The target was a Cro/CI family transcriptional regulator from Betaproteobacteria.

Target sequence: MVRSHLVELMRRHYLKATELARLANVNRSTVAALTRDRATRVDLSALERICTVLGCGLGDLLEIVPDEPRQNDNPPTARAT

Starting antibody Fv, with heavy (HC) and light (LC) chains each numbered sequentially: VH: EVQLEQSGAELMKPGASVKISCKATGYTFTDDIFEWIKQRPGHSLEWIGEIYPESGKTYYNEKVKGKVTFTADASSNTAYMQLSSLTSEDSAVYYCARPDEDNKYWGQGTTLTVSS VL: DIELTQSPATLSVTPGDSVSLSCRASQSIGLSAHWYQQKSHESPRLLIKYVSMLLSGIPSRFSGSGSGTDFTLSINSVETEDFGVYFCQQRYSRPITFGGGTKLDIK

Structure prediction before any mutation:
Amino acid sequence: MVRSHLVELMRRHYLKATELARLANVNRSTVAALTRDRATRVDLSALERICTVLGCGLGDLLEIVPDEPRQNDNPPTARAT
Amino acid sequence: EVQLEQSGAELMKPGASVKISCKATGYTFTDDIFEWIKQRPGHSLEWIGEIYPESGKTYYNEKVKGKVTFTADASSNTAYMQLSSLTSEDSAVYYCARPDEDNKYWGQGTTLTVSS
Amino acid sequence: DIELTQSPATLSVTPGDSVSLSCRASQSIGLSAHWYQQKSHESPRLLIKYVSMLLSGIPSRFSGSGSGTDFTLSINSVETEDFGVYFCQQRYSRPITFGGGTKLDIK
Repeated sequence: MVRSHLVELMRRHYLKATELARLANVNRSTVAALTRDRATRVDLSALERICTVLGCGLGDLLEIVPDEPRQNDNPPTARAT
Repeated sequence: EVQLEQSGAELMKPGASVKISCKATGYTFTDDIFEWIKQRPGHSLEWIGEIYPESGKTYYNEKVKGKVTFTADASSNTAYMQLSSLTSEDSAVYYCARPDEDNKYWGQGTTLTVSS
Repeated sequence: DIELTQSPATLSVTPGDSVSLSCRASQSIGLSAHWYQQKSHESPRLLIKYVSMLLSGIPSRFSGSGSGTDFTLSINSVETEDFGVYFCQQRYSRPITFGGGTKLDIK
């Protein structure tokens, strides 16, 4: 699955979703969909503009991760190292 | 409303270690980030780094590599910064801060004095 | 690391004067220029984010402008409560950095 890191990036950059949408000139619905991990289609130009405002690469914004399990996993909050 | 309360570590000898705490009240469990900032008298603010308490992920300024260790306890909403092998150059006020889209909350600061 | 150079180091003014504080970045930081105020014996306080966006509760006599590498904080008609040190900050890339500060003093 593709996971969006937009919530983390917005918080670190002092941005509300509405402010990011304005600065990047993208629809608020696009930003909202990315913050909720519900985006199935995203305009590449919108992704470019968002990354430009945040000073990040596309790989910082989007990550391919394993599908999330919903069974009775033990919930370790931290990765042990 | 979020408030950040720092511990009161003060007077240390060279070579010692100290651990400064920063407790958030009014905590929102997800998306927390704690930053640490140093301010020596007559100097500017220096970003030391940041920690994500839930995951334990940390980022350090290269200038403090080997000097500083961040930890956190997400269940108590508390972040910690340990400074090791103290010297007089570590004498400063240390702030914790929590970035937020509406405001950036700062702790009251912890003054550290390292004297022989 | 991105260096932020603030000028002047000190401004001595009389209440009612208008002032401009400069912050220059060593490379482009886009719009990620933020301004803090620090009064004596206090923690820094965020005044302006993203060049020109005033935080809630900040008086409208404060304004910001600039882009790329050159940024300005302006105070129209300085009040006695405005004296203190002003820092610019960039959050475009790690490490986060601050300017050296401009001290606003009473003349």

All structures and binding effects here were model predictions, and experiments might show something different.

## Step 1: LC R91→W

The first change, LC R91→W, replaced an arginine that hydrogen-bonded to the backbone of target R12 and both packed and hydrogen-bonded with target Y14. The predicted verdict on binding was steady, and the starting sequence remained the working design.

The tryptophan lay against target R12 and H13 without those hydrogen bonds, while HC E101 gained backbone hydrogen bonds to target L15 and K16. Aromatic packing and the new bonds may have offset what the arginine had supplied.

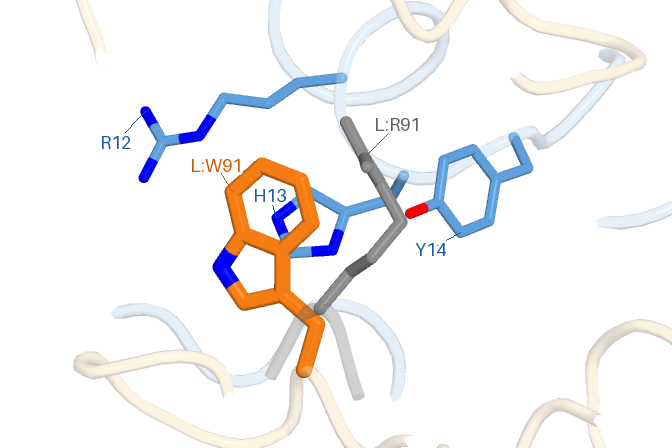
LC R91→W beside target R12, H13 and Y14, with the old side chain in gray, the new one in orange and target residues in blue. In every panel, a dashed line is a polar contact in that particular model; some don't hold up in repeat predictions, and the text doesn't count them.

## Step 2: HC T30→E + E101→M

HC T30 had no stable contact with the target, while HC E101 rested against target L15 and K16. Predicted binding improved with T30→E + E101→M, and both changes entered the working design.

HC E30 also stayed clear of the target. The methionine, however, spread across target V7, M10, R11, L15 and K16 and formed a backbone hydrogen bond with L15. Nearby, HC P99 and D100 engaged target R11, although LC Y50 lost its bond to the target H13 backbone. A flexible, nonpolar side chain probably suited this patch of hydrophobic residues and long aliphatic stems better than glutamate did, but the two changes were not tested separately.

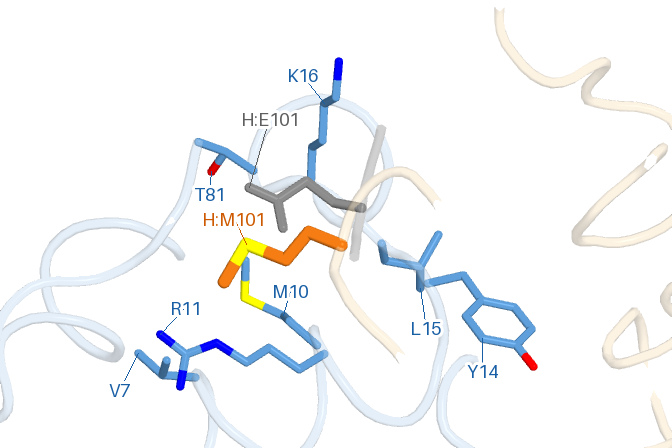
HC E101→M among target V7, M10, R11, Y14, L15 and K16.

## Step 3: HC P99→D + LC R91→H

HC P99 packed against target R11, R12 and Y14. LC R91 hydrogen-bonded to target Y14 and the R12 backbone, with its charge close to that of R12. Introducing P99→D + R91→H decreased the predicted affinity, so neither was kept.

The histidine preserved the hydrogen bonds, but the aspartate touched only Y14. HC D100 lost its backbone hydrogen bond and salt bridge to target R11, while HC D102 gained a salt bridge to target K16. Removing the rigid proline may have loosened the hold of CDR-H3 on R11, though a cost from the histidine could not be excluded.

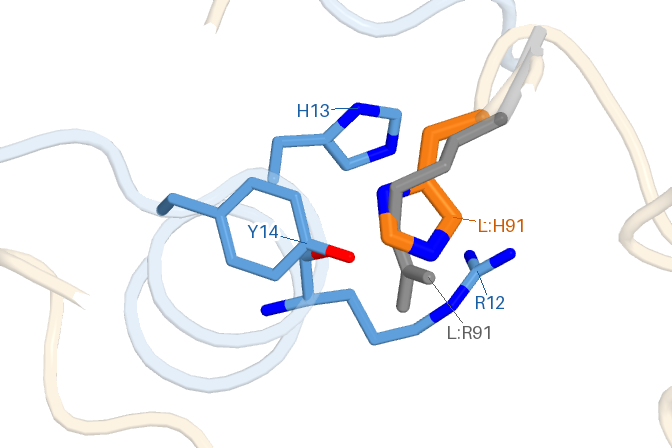
LC R91→H with target R12, H13 and Y14.

## Step 4: HC E30→I + LC M53→D

HC E30 made no lasting contact, whereas LC M53 lay against target E19 and L23. Compared with the working design, the binder carrying E30→I + M53→D showed a large loss of predicted affinity and was set aside.

The isoleucine remained off the target, and the aspartate only grazed target R22. LC Y50 shifted its hydrogen bond from the side chain of target H13 to the backbone. Placing a carboxylate near acidic E19 and nonpolar L23 was the likelier problem, although the paired changes left this uncertain.

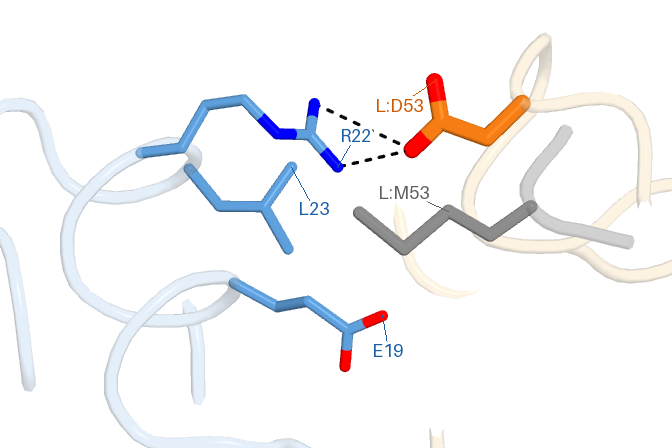
LC M53→D near target E19, R22 and L23.

## Step 5: HC E50→Y + Y52→D

In CDR-H2, HC E50 formed a salt bridge with target R12, and HC Y52 leaned on target E8. With E50→Y + Y52→D, the predicted verdict was much worse binding, and the pair was dropped.

No reliable binding arrangement emerged, so new contacts could not be assigned. Chemically, the changes removed the countercharge for R12 and put an acid where it could repel E8. Either or both could have been responsible.

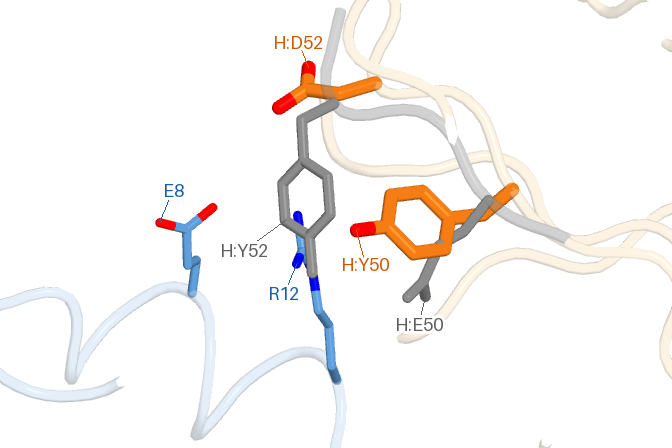
HC E50→Y + Y52→D with target E8 and R12.

## Step 6: HC T28→I

HC T28→I altered a CDR-H1 residue that had no consistent contact with the target. Predicted binding held, and the working design kept its threonine.

The isoleucine found no partner either. Elsewhere, LC Y50 regained its bond to the target H13 backbone and LC R94 stopped packing on target R12. Added hydrophobicity presumably offered little without a surface to bury it against.

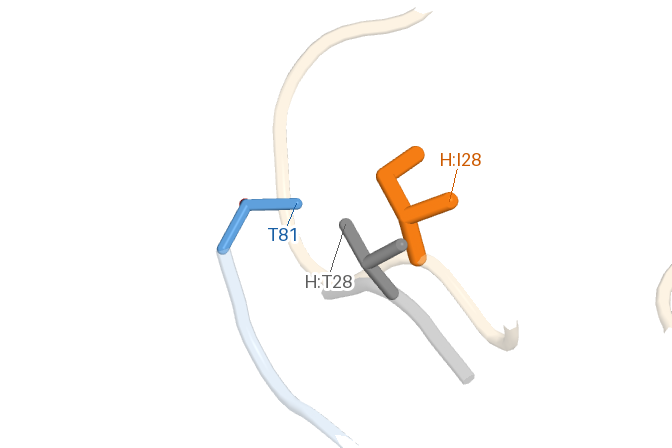
HC T28→I with target T81.

## Step 7: HC D102→A

HC D102 only brushed target K16 in the working design, though the two had formed a salt bridge in the starting complex. Introducing D102→A sharply decreased the predicted affinity, and the aspartate was retained.

The variant could not be placed on the target with confidence. So faint a contact did not explain so large an effect. The aspartate may have balanced nearby positive charge or helped to shape CDR-H3.

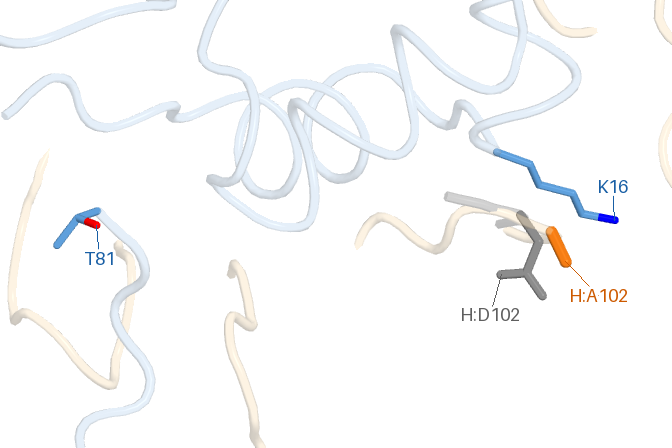
HC D102→A with target K16 and T81.

## Step 8: HC D31→W + M101→V

HC D31 touched target V7, made a backbone hydrogen bond with target R11 and sat near the like charge of target E8. HC M101 covered the target patch of V7, M10, R11, L15 and K16. Against the working design, D31→W + M101→V showed essentially no change in predicted affinity and was not adopted.

The tryptophan scarcely reached R11. The valine lost V7 but kept the rest of the patch and the backbone bond to L15, while HC D100 lost its backbone bond to R11. Valine apparently did much of the methionine's job, although relief of the repulsion at E8 could have masked a cost.

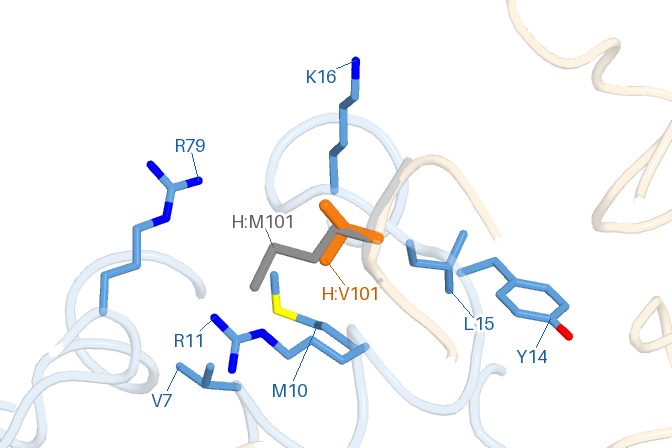
HC M101→V among target V7, M10, R11, L15 and K16.

## Step 9: HC M101→I

HC M101→I changed the same methionine alone, with its broad packing and backbone bond to target L15. The predicted verdict was worse binding, so methionine stayed.

The isoleucine touched only target L15 and K16 and lacked the backbone bond. HC D100 lost its backbone bond to target R11, and HC I33 and E50 no longer packed on target R12. Hydrophobicity alone seemed insufficient. Since valine, also β-branched, had been tolerated alongside D31→W, the likely issue was isoleucine's particular fit rather than branching itself.

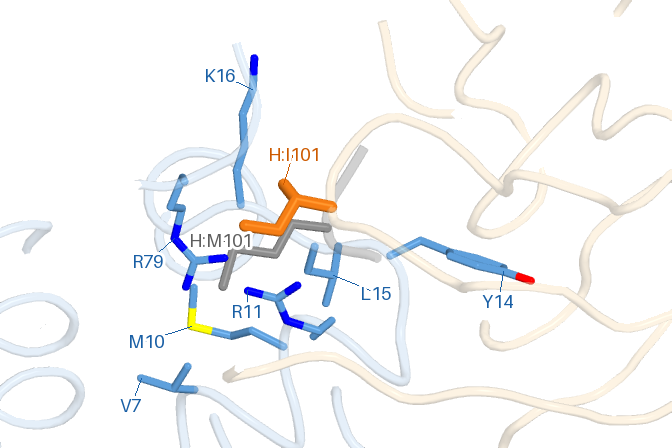
HC M101→I facing target V7, M10, R11, L15 and K16.

## Step 10: HC K104→Q

HC K104→Q replaced a lysine that packed against target Y14 and hydrogen-bonded to it. Predicted binding improved greatly, and the glutamine joined the working design.

Glutamine kept both interactions. LC R91 no longer sat close to the like charge of target R12, and LC Y50 bonded to the backbone of target H13 instead of its side chain. These small shifts did not fully account for the gain. The pocket around Y14 already held LC K49 and R91, so a neutral amide probably supplied the hydrogen bond without the cost of burying another positive charge.

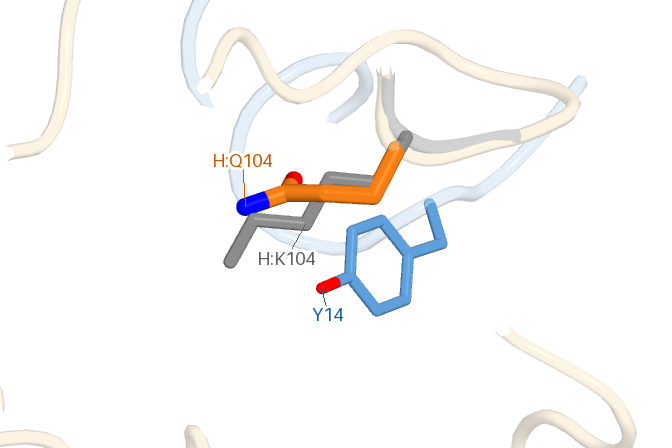
HC K104→Q beside target Y14.

## Step 11: LC M53→I

LC M53 now rested on target L23. Introducing M53→I left the predicted affinity about the same, and the change was not carried forward.

The isoleucine gave up L23 and made only glancing contact with target E19 and R22. The L23 contact thus seemed dispensable, suggesting that any harm from aspartate at this position had come from its charge more than from lost packing.

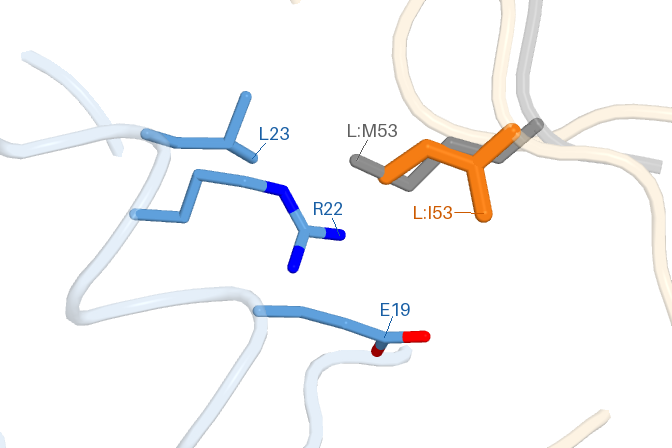
LC M53→I near target E19, R22 and L23.

## Step 12: LC Y50→L + R91→Y

LC Y50 packed against target H13, Y14, L15 and L23 and hydrogen-bonded to the H13 backbone. LC R91 bonded to target Y14 and the R12 backbone. Relative to the working design, the binder with Y50→L + R91→Y showed a large loss of predicted affinity and was discarded.

Its position on the target was too uncertain to describe. Leucine lacked both the broad ring and the hydroxyl of tyrosine, and LC position 91 had earlier accepted tryptophan. This pointed toward Y50→L as the greater cost, without isolating it.

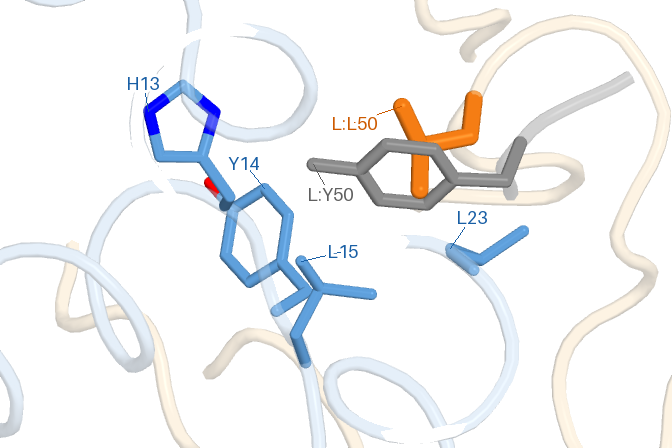
LC Y50→L with target H13, Y14, L15 and L23.

## Step 13: HC T28→I

HC T28→I was tried again, now alongside HC Q104, with the threonine still making no regular contact. The predicted verdict was steady binding, and the working design stood.

The isoleucine again missed the target. HC E50 and Y52 lost their packing on target R12 and E8, respectively, which suggested that these particular contacts contributed little.

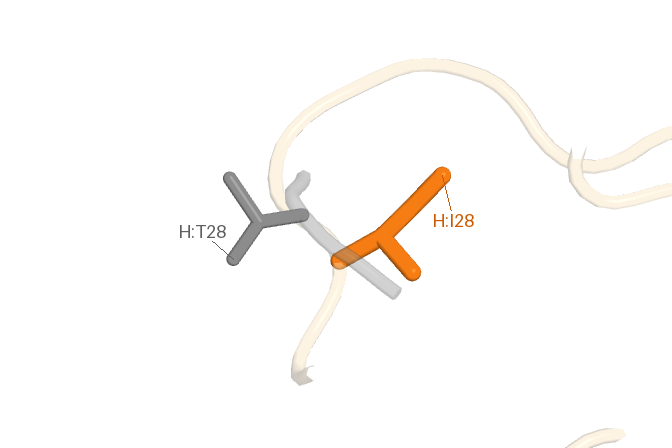
HC T28→I, with no target residue close enough to be drawn.

## Step 14: HC Y52→K

HC Y52→K replaced the ring lying against target E8. Predicted binding held, so the tyrosine remained.

The lysine formed a salt bridge with E8, and HC D31 gained one with target R11, while HC E50 and LC R94 lost packing on target R12. Exposed salt bridges often barely repay the cost of displacing water, which may explain why complementary charge brought no clear gain.

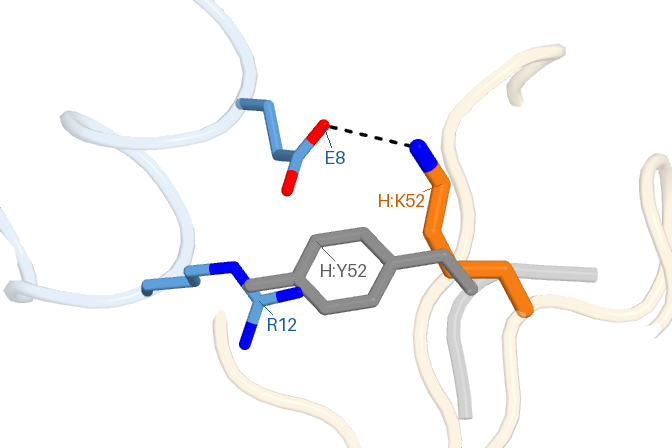
HC Y52→K with target E8 and R12.

## Step 15: HC T28→I + F29→Y

Neither HC T28 nor HC F29 had a persistent contact with the target. Introducing T28→I + F29→Y left the predicted affinity roughly unchanged, and neither was kept.

The isoleucine stayed out of contact, but the tyrosine packed against target R11. HC D100 lost its salt bridge to that arginine, and HC E50 and Y52 lost some packing. One way of engaging R11 appeared to have replaced another.

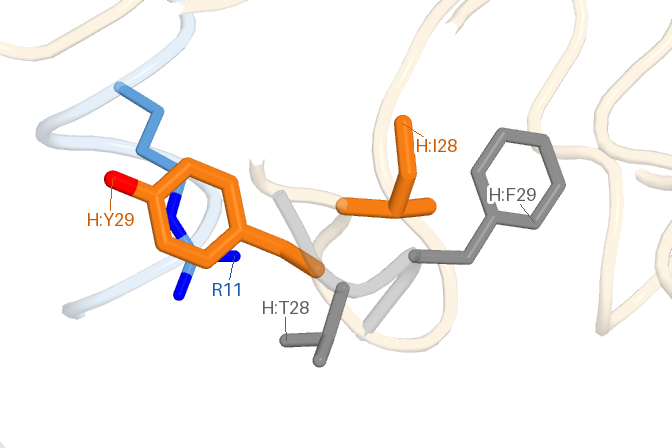
HC T28→I + F29→Y with target R11.

## What the predictions favored

The best design carried HC T30→E + E101→M + K104→Q. It had a confidently modelled interface and far better predicted binding than the start.

Final sequence: VH: EVQLEQSGAELMKPGASVKISCKATGYTFEDDIFEWIKQRPGHSLEWIGEIYPESGKTYYNEKVKGKVTFTADASSNTAYMQLSSLTSEDSAVYYCARPDMDNQYWGQGTTLTVSS VL: DIELTQSPATLSVTPGDSVSLSCRASQSIGLSAHWYQQKSHESPRLLIKYVSMLLSGIPSRFSGSGSGTDFTLSINSVETEDFGVYFCQQRYSRPITFGGGTKLDIK

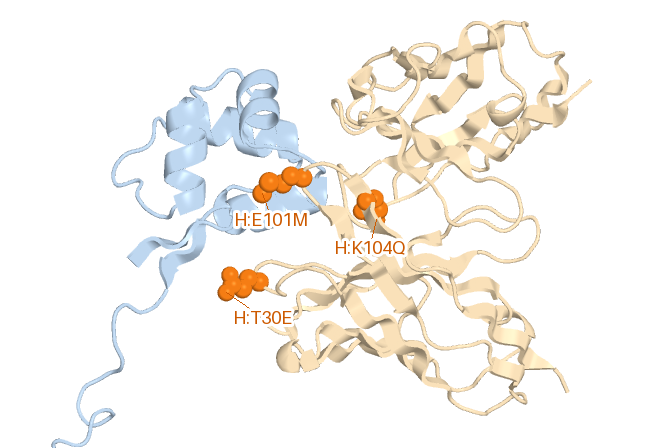
The whole final complex, with the target in pale blue, the binder in pale orange and the side chains that differ from the start as orange spheres.

The modelled interface centered on target Y14, enclosed by HC P99 and Q104 and by LC H34, Y36, L46, K49, Y50, Q89 and R91. Here the predictions favored close packing and hydrogen bonding, most clearly with neutral glutamine in place of lysine at HC 104. The neighboring target patch of M10, R11, L15 and K16 favored a nonpolar side chain of suitable shape at HC 101, with methionine preferred to isoleucine.

The predictions also favored keeping the acids HC E50 and D100 opposite target R12 and R11, and HC D102 near target K16. Proline at HC 99 and tyrosine at LC 50 looked worth preserving, although they, like HC E50, were changed only in pairs. Acids at HC 52 and LC 53, near target E8 and E19, appeared best avoided on similar paired evidence. Those two positions tolerated lysine and isoleucine, respectively, but neither these nor added bulk in CDR-H1 brought a predicted gain.